The target was a pentapeptide repeat-containing protein from Alphaproteobacteria: MKSILLTALLALVLQAAPLRAEPSPEVETRVAGILAMQFKSIINCERCDLREANFDGQFLRLAAFQKTDLRGARFRRADITGIHLNRAKLDGATFSGANMAGAVLTGASLRGADLRNARLDAVRMSGADFTGANLSGANLRMLEYVEGTSFADVTAHGTIFRHAYLGRVNLAGGDFSGADFTRSKGLANAQLAEACGDEHTILPPGLNIPFCKSGN

The starting design was a 65-residue minibinder: FDFDVDAPDDDVDPDDPPEDQKFIKLLREFHKLQDELMAKGNYGDKSLNEKLRQLYDIYFERFYK

This is the structural model for those sequences.
Amino acid sequence: MKSILLTALLALVLQAAPLRAEPSPEVETRVAGILAMQFKSIINCERCDLREANFDGQFLRLAAFQKTDLRGARFRRADITGIHLNRAKLDGATFSGANMAGAVLTGASLRGADLRNARLDAVRMSGADFTGANLSGANLRMLEYVEGTSFADVTAHGTIFRHAYLGRVNLAGGDFSGADFTRSKGLANAQLAEACGDEHTILPPGLNIPFCKSGN
Amino acid sequence: FDFDVDAPDDDVDPDDPPEDQKFIKLLREFHKLQDELMAKGNYGDKSLNEKLRQLYDIYFERFYK
């Protein structure tokens, strides 16, 4: 009885699929084709299926990925400066340590994306949805194109917003502990009242942010 | 392509520090060329992509070392 149960449990554990989804064979083939061309031409894969694609450490500057399905894709430490991700589906994608300076994220969905330590200097993000994303240590300075952007429920510990225009950006539920808003523009106390920060959060003169409750 | 990051630019805030004004000017020009590329609908346009790469190289050399 015990031996049979243990054997069944071990078999169940051994049969369990990895928790991380893998790309389909078709996506793997498409990725291989992209990587074969990454140093030869500007990549164009508009409206592609690239779900769970692995682009870690790759060089895809200025690539055209508009309306592409990139849910769960990986771009860790990739150089994707100026990449076109207009209206792309990026929910759960990973960009930790990526260089995304000048990227176009207009209308993109980045719900739950991992953007830790990413460089997002001067990105265009009008209408983008970052709900629940992790922006900790990310660099978002020099933002100008932010109308309709949501940073709802983000984690933004130590995030850099220097010189960023943030007028009417949704900050509700966001944690901006240690974030640097030096010389940012367009912020209002009404936006910040729906977010939280700490004693290390740097704000322009005349602005205040509630302290986050300790969540331990 | 002759982009002078030091040339005056009426579209930047004159109260910003001079290096920040140059940085903002560079990135606004980058966005302007992106707009031209997107309006053409041809993301493989060699001339515009070459200009964007030149601006990125200035950006890297000036502000990323």
């Amino acid at each position: 009885m015990k031996s049979i149960l243990l054997t069944a449990l071990l078999a169940l554990v051994l049969q369990a699929a990895p928790l991380r989804a893998e790309p389909s064979p078709e996506v793997e083939t498409r990725v291989a084709g992209i990587l074969a061309m990454q140093f030869k031409s500007i990549i164009n894969c508009e409206r592609c299926d690239l779900r769970e694609a692995n682009f870690d450490g790759q060089f895809l500057r200025l690539a055209a990925f508009q309306k592409t399905d990139l849910r769960g894709a990986r771009f860790r430490r990739a150089d994707i400066t100026g990449i076109h991700l207009n209206r792309a589906k990026l929910d759960g994608a990973t960009f930790s340590g990526a260089n995304m300076a000048g990227a176009v994220l207009t209308g993109a969905s980045l719900r739950g994306a991992d953007l830790r330590n990413a460089r997002l200097d001067a990105v265009r993000m009008s209408g983008a949805d970052f709900t629940g994303a992790n922006l900790s240590g990310a660099n978002l300075r020099m933002l100008e194109y932010v109308e309709g952007t949501s940073f709802a429920d983000v984690t933004a510990h130590g995030t850099i917003f220097r010189h960023a225009y943030l007028g009417r950006v949704n900050l509700a539920g966001g944690d901006f502990s240690g974030a640097d808003f030096t010389r940012s523009k367009g912020l209002a106390n009404a936006q910040l009242a729906e977010a939280c920060g700490d004693e290390h959060t740097i704000l322009p003169p005349g602005l205040n942010i509630p302290f986050c409750k300790s969540g331990n | 392509f002759d982009f002078d990051v030091d040339a005056p630019d009426d579209d930047v805030d004159p109260d910003d520090p001079p290096e920040d004004q140059k940085f903002i000017k560079l990135l606004r020009e980058f966005h302007k060329l992106q707009d031209e590329l997107m309006a053409k609908g041809n993301y493989g346009d060699k001339s515009l992509n070459e200009k964007l790469r030149q601006l990125y190289d200035i950006y890297f050399e000036r502000f990323y070392k």

The site lay across target loops, where small and nonpolar residues (L62, A101, G102, A122, M142) sat among charged ones (R61, R119, D121, R124, E144, R183). The binder met it with two helices and adjoining loops. All structures and outcomes were computed, and none was checked by experiment. Each trial modified the best design so far, called the parent.

## Trial 1: L27->F

Engineered into the starting design, L27->F was predicted to tighten binding greatly. In helix 1, leucine had rested on target A122 and M142. Phenylalanine kept A122 and reached A101 and G102, whose small size probably left room for a flat ring. The substitution was carried forward.

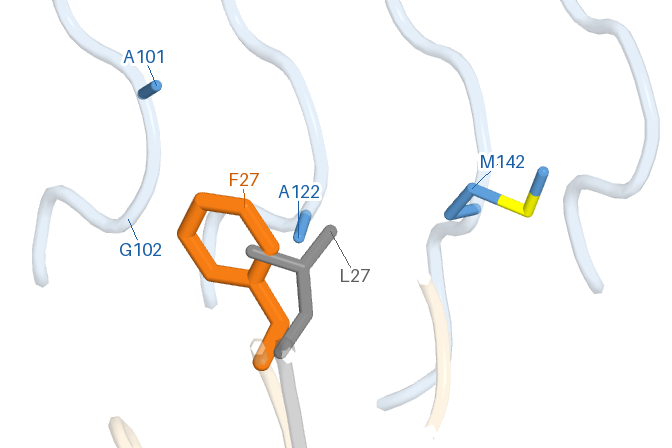
L27->F is shown with the old side chain gray, the new one orange, and target A101, G102, A122 and M142 blue. Throughout, dashed lines are the polar contacts of just the one model drawn; the discussion ignores those that don't recur across predictions.

## Trial 2: F63->D

F63->D greatly weakened predicted binding. The backbone hydrogen bond from this helix 2 position to target R141 disappeared, and aspartate only grazed target R119. Binder Y59 also lost its hydrogen bond to target D121, suggesting that the disturbance spread along the helix.

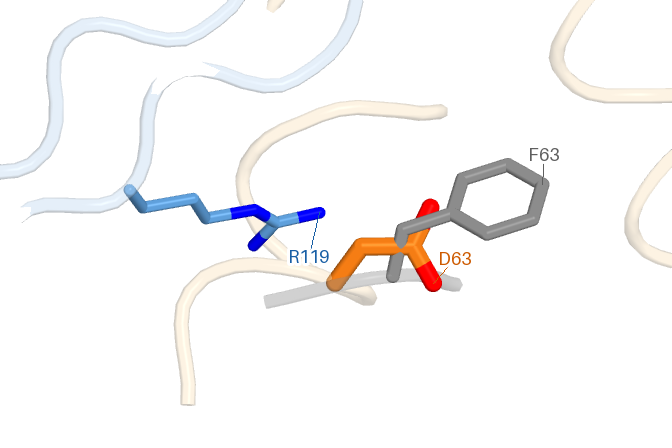
F63->D is shown near target R119, with the old binder laid onto the new pose.

## Trial 3: F60->Q

Under F60->Q, predicted affinity held steady, and the parent was kept. Phenylalanine had made no stable target contact from this helix 2 position, and glutamine merely brushed target R61, so little changed locally.

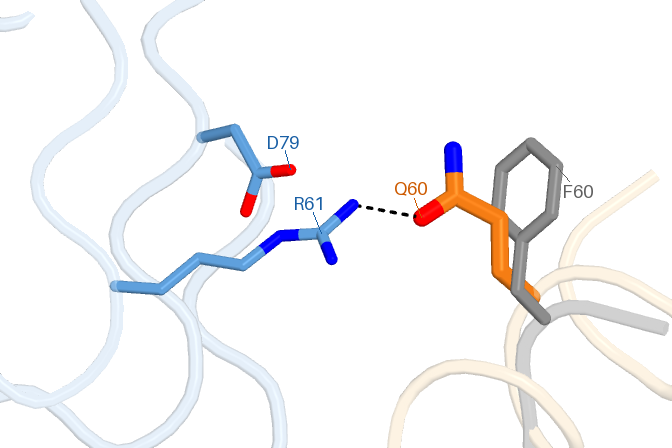
F60->Q is shown with target R61 and D79.

## Trial 4: D16->Y

Computationally, the binder carrying D16->Y bound less favorably than the parent. Tyrosine kept this loop position against target H163 but gave up the salt bridge to target K185, and binder P17 came off target R183. An acidic side chain probably suited this basic patch better.

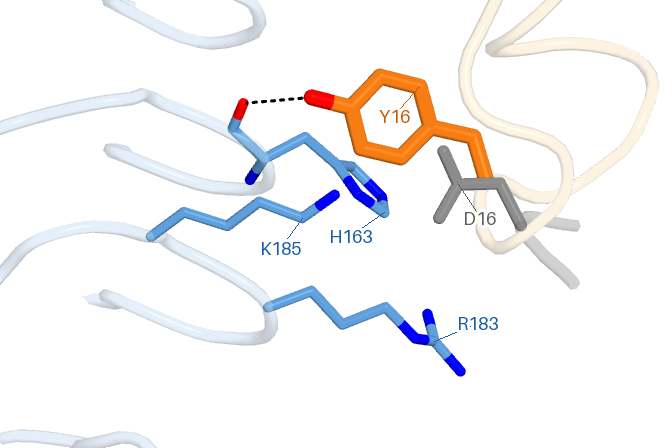
D16->Y is shown with target H163, R183 and K185.

## Trial 5: H31->D + M38->R + Y59->W

Introduced into the parent, H31->D + M38->R + Y59->W was predicted to loosen binding sharply. In the parent, H31 had engaged target A122 and R124, M38 had lain against target H84, and Y59 had hydrogen-bonded to target R119 and D121. The variant could not be placed reliably, so its contacts offered no explanation and no single substitution could be blamed.

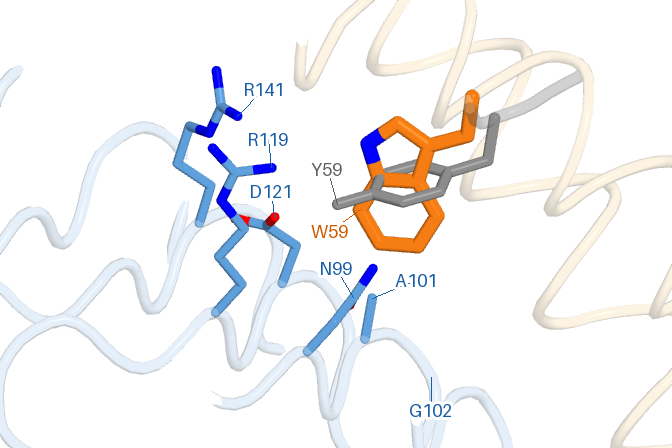
Y59->W is shown with target A101, R119 and D121.

## Trial 6: R53->E + Y56->I + F60->Q

R53->E + Y56->I + F60->Q strengthened predicted binding. These helix 2 positions gathered around target R61. Binder E53 formed a salt bridge with it and Q60 a hydrogen bond, where neither predecessor had made steady contact. Binder I56 lost tyrosine's hydrogen bond to target D79 but added packing on target L62.

Better charge and polar pairing with R61 was a plausible cause. Since F60->Q alone had been neutral, the gain appeared to need at least one of its companions. All three were carried forward.

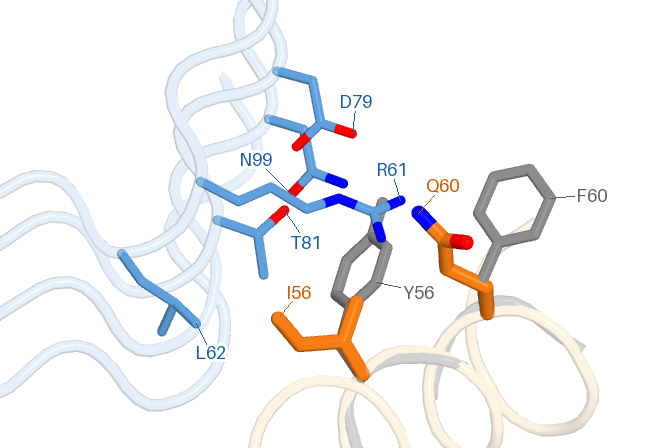
Y56->I and F60->Q are shown with target R61, L62, D79 and T81.

## Trial 7: I56->F + Y59->H + Q60->D

Under I56->F + Y59->H + Q60->D, predicted affinity fell steeply. The pose shifted, placing binder F56 on target A101, R119 and D121, the former partners of Y59. Binder H59 made no lasting contact, and D60 lay against target F59 in place of the hydrogen bond to target R61. Helix 2 appeared to have lost its register, though the responsible substitution was not isolated.

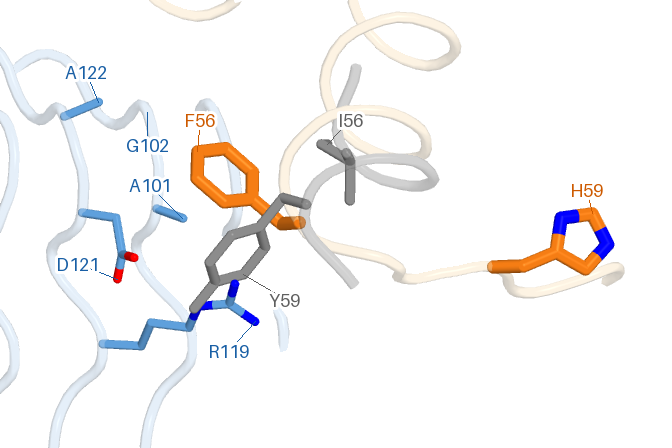
I56->F and Y59->H are shown near target A101, R119 and D121, with the old binder laid onto the new pose.

## Trial 8: F63->Y

In the model, the binder carrying F63->Y bound comparably to the parent, which was retained. The backbone hydrogen bond to target R141 faded to a marginal contact, while binder H31 gained contacts with target A122 and R124. Set beside the aspartate result, this suggested that retaining a ring mattered more than that bond.

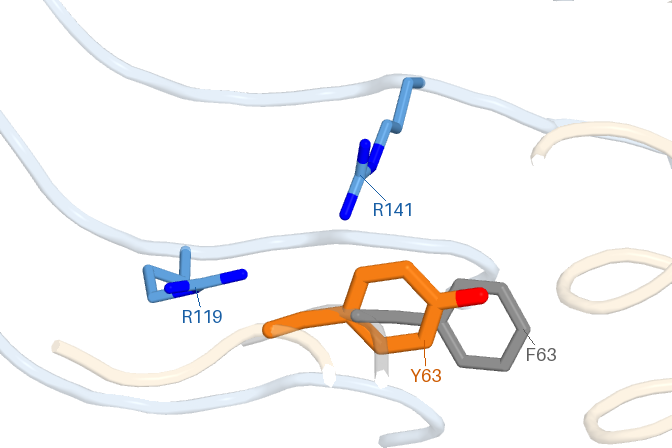
F63->Y is shown with target R119 and R141.

## Trial 9: D20->S + F23->I + Y43->T

Built into the parent, D20->S + F23->I + Y43->T was predicted to preserve binding and was not adopted. In helix 1, S20 kept the hydrogen bond to target H163 but lost the salt bridge to target R183, and I23 packed only on target M142. In the loop between the helices, T43 skimmed the surface that tyrosine had held. New contacts from binder D15, I24 and H31 may have offset these losses.

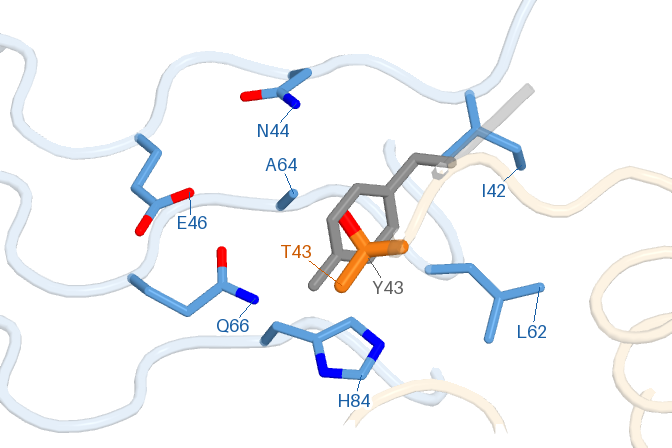
Y43->T is shown with target I42, N44, A64 and Q66.

## Trial 10: F23->L + N49->R + Y64->Q

F23->L + N49->R + Y64->Q improved predicted binding. The longer R49 in helix 2 stayed on target I42 and added a hydrogen bond to the backbone of target K40. Near the binder's C terminus, Q64 replaced packing on target N99 with a hydrogen bond.

Binder L23 covered less than phenylalanine but retained target R141 and M142, while neighboring I24 and F27 gained packing. Both the polar additions and the repacking could have contributed, and the set was carried forward.

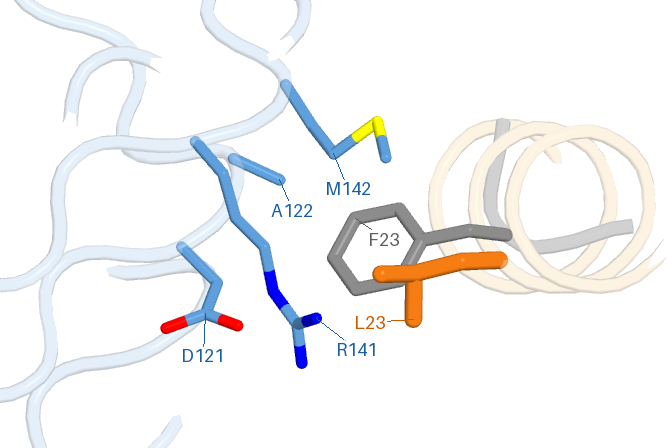
F23->L is shown with target D121, A122, R141 and M142.

## Trial 11: D15->E + F27->Y + Y43->V

Under D15->E + F27->Y + Y43->V, expected affinity went down. Binder Y27 hydrogen-bonded to target D121 but left target A101 and G102, as though the hydroxyl had drawn the ring aside. Binder V43 lost target I42, A64 and Q66, although binder N42 picked up the latter two. Position 15 stayed peripheral, making the aromatic replacements the likelier causes.

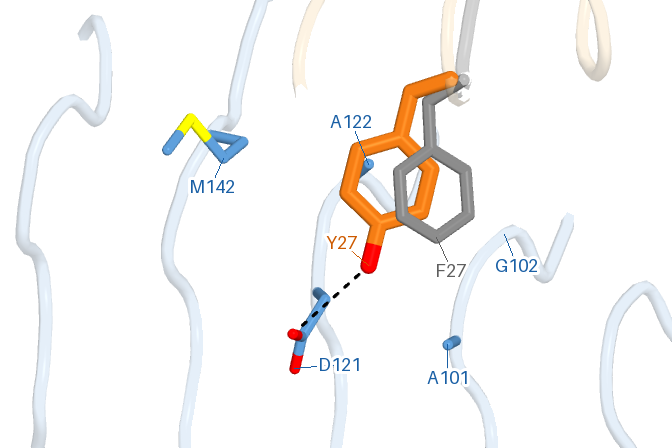
F27->Y is shown with target A101, G102, D121 and A122.

## Trial 12: P17->Q + L52->M + Y59->R

Computationally, the binder carrying P17->Q + L52->M + Y59->R bound less well than the parent. Binder Q17 and M52 kept the packing on target R183 and L62, respectively. Binder R59 formed a salt bridge with target D121 but left target A101 and brought positive charge close to target R119 and R141. Repulsion and lost ring packing probably outweighed the new pairing.

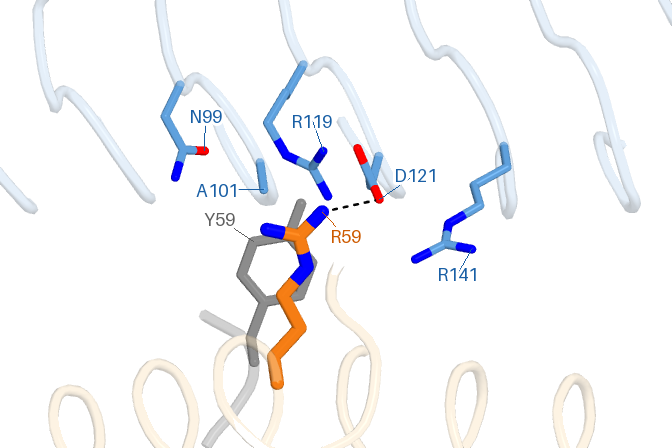
Y59->R is shown with target A101, R119, D121 and R141.

## Trial 13: D15->W + M38->I + Q64->W

Engineered into the parent, D15->W + M38->I + Q64->W loosened modelled binding. Binder W15 found no stable partner. In helix 1, the shorter, branched I38 retained target H84 but no longer reached V104. Binder W64 packed on target N99 and R119, exchanging the hydrogen bond to N99 for a backbone bond to R119. The changes at 38 or 64 could each have been costly.

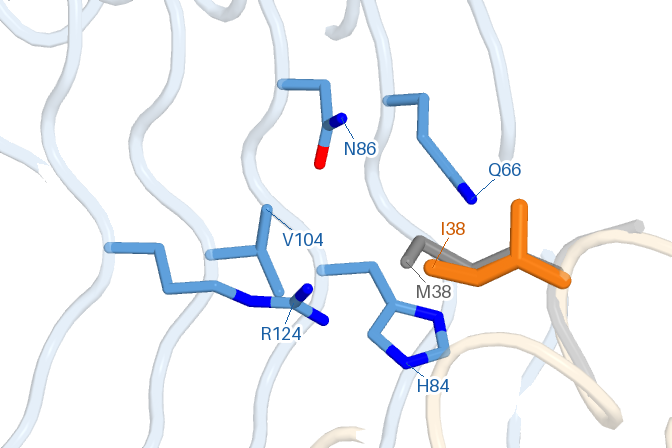
M38->I is shown with target H84, N86 and V104.

## Trial 14: R28->K

R28->K left predicted binding essentially unchanged, and the parent stood. Lysine kept the positive charge in helix 1 but not the salt bridge to target E144, which therefore appeared to contribute little.

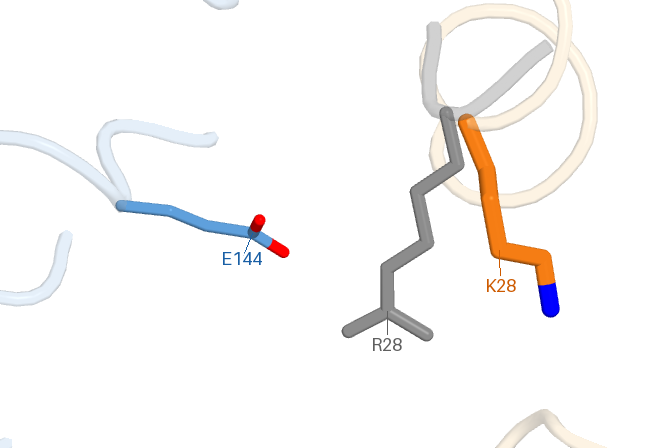
R28->K is shown with target E144.

## Trial 15: I24->R + Q60->N + Q64->L

Under I24->R + Q60->N + Q64->L, computed affinity stayed level, and the set was not adopted. From helix 1, R24 gained a salt bridge to target E144 and hydrogen bonds to the target backbone at M142 and H163. The shorter N60 lost its hydrogen bonds to target R61, D79 and T81, and nonpolar L64 lost that to target N99. Gains and losses may have cancelled.

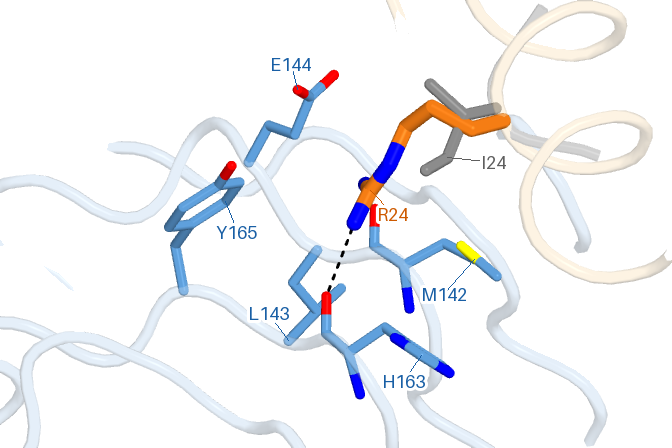
I24->R is shown with target M142, E144 and H163.

## Trial 16: E53->N

In the model, the binder carrying E53->N bound about as well as the parent, which was kept. Neutral asparagine gave up the salt bridge to target R61, perhaps at little cost because binder D57 and Q60 also engaged that arginine. This argued against the E53 bridge alone explaining trial 6.

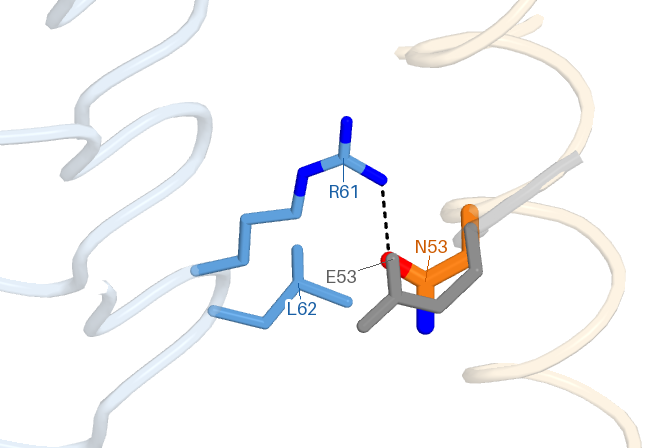
E53->N is shown with target R61 and L62.

## Trial 17: L23->F + Y43->G + F63->M

Introduced into the parent, L23->F + Y43->G + F63->M was predicted to loosen binding. Binder F23 kept leucine's partners, but G43 lost target I42, A64 and Q66 and may have made the loop more flexible. Binder M63 packed on target R119 without the backbone bond to R141, and nearby Q60 and Q64 lost hydrogen bonds. Removing either ring could have been responsible.

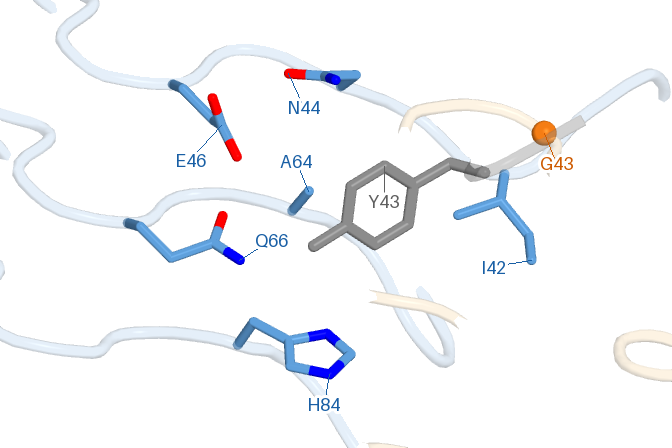
Y43->G is shown with target I42, A64 and Q66.

## Trial 18: Q34->V + Y59->F + Q64->K

Q34->V + Y59->F + Q64->K severely weakened predicted binding. From helix 1, Q34 had hydrogen-bonded to target R124 and the target backbone at G82 and G102, which valine's side chain could not do. Binder F59 lacked the hydroxyl suited to target R119 and D121, and neither it nor K64 held a steady contact. The lost polar anchoring probably explained the drop, although the individual shares were unresolved.

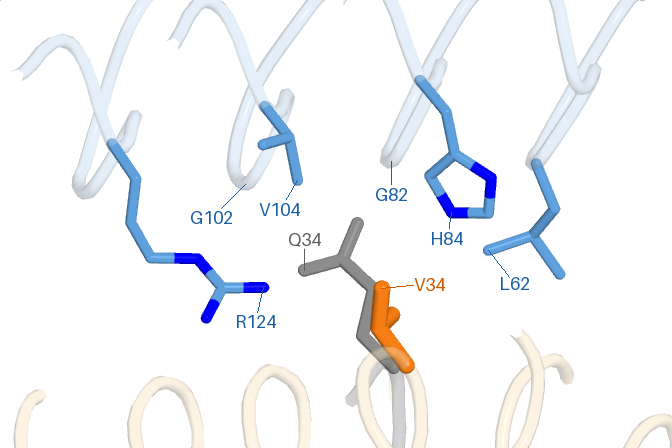
Q34->V is shown with target G82, H84, G102 and R124.

## Final design

The best design was the variant from trial 10: FDFDVDAPDDDVDPDDPPEDQKLIKLFREFHKLQDELMAKGNYGDKSLREKLEQLIDIYQERFQK

It carried F23->L + L27->F + N49->R + R53->E + Y56->I + F60->Q + Y64->Q. Its interface was modelled with confidence, and its predicted binding was far better than that of the start.

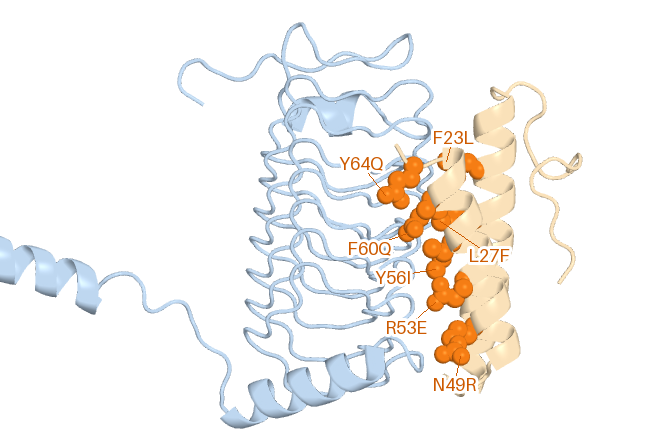
The final complex is shown with the target pale blue, the binder pale orange and the side chains that differ from the start as orange spheres.

## What the predictions favored

The clearest preference was for phenylalanine at binder position 27, lying over target A101, G102 and A122. Combined substitutions also pointed to tyrosine at 59, bonding to target R119 and D121, and glutamine at 34, reaching the target backbone. Single substitutions supported aspartate at 16, near target R183 and K185, and an aromatic ring at 63.

Around this core, the favored binder had aliphatic side chains at 23 and 56, methionine at 38, tyrosine at 43, arginine at 49 and hydrogen-bonding glutamines at 60 and 64, although support for each came from grouped changes. The salt bridges from binder positions 28 and 53 were individually dispensable.

The predictions disfavored aspartate at binder position 63 and tyrosine at 16. They also went against combinations that replaced Y59, put valine at 34, added a hydroxyl at 27, shortened the reach of 38, or reduced 43 to valine or glycine.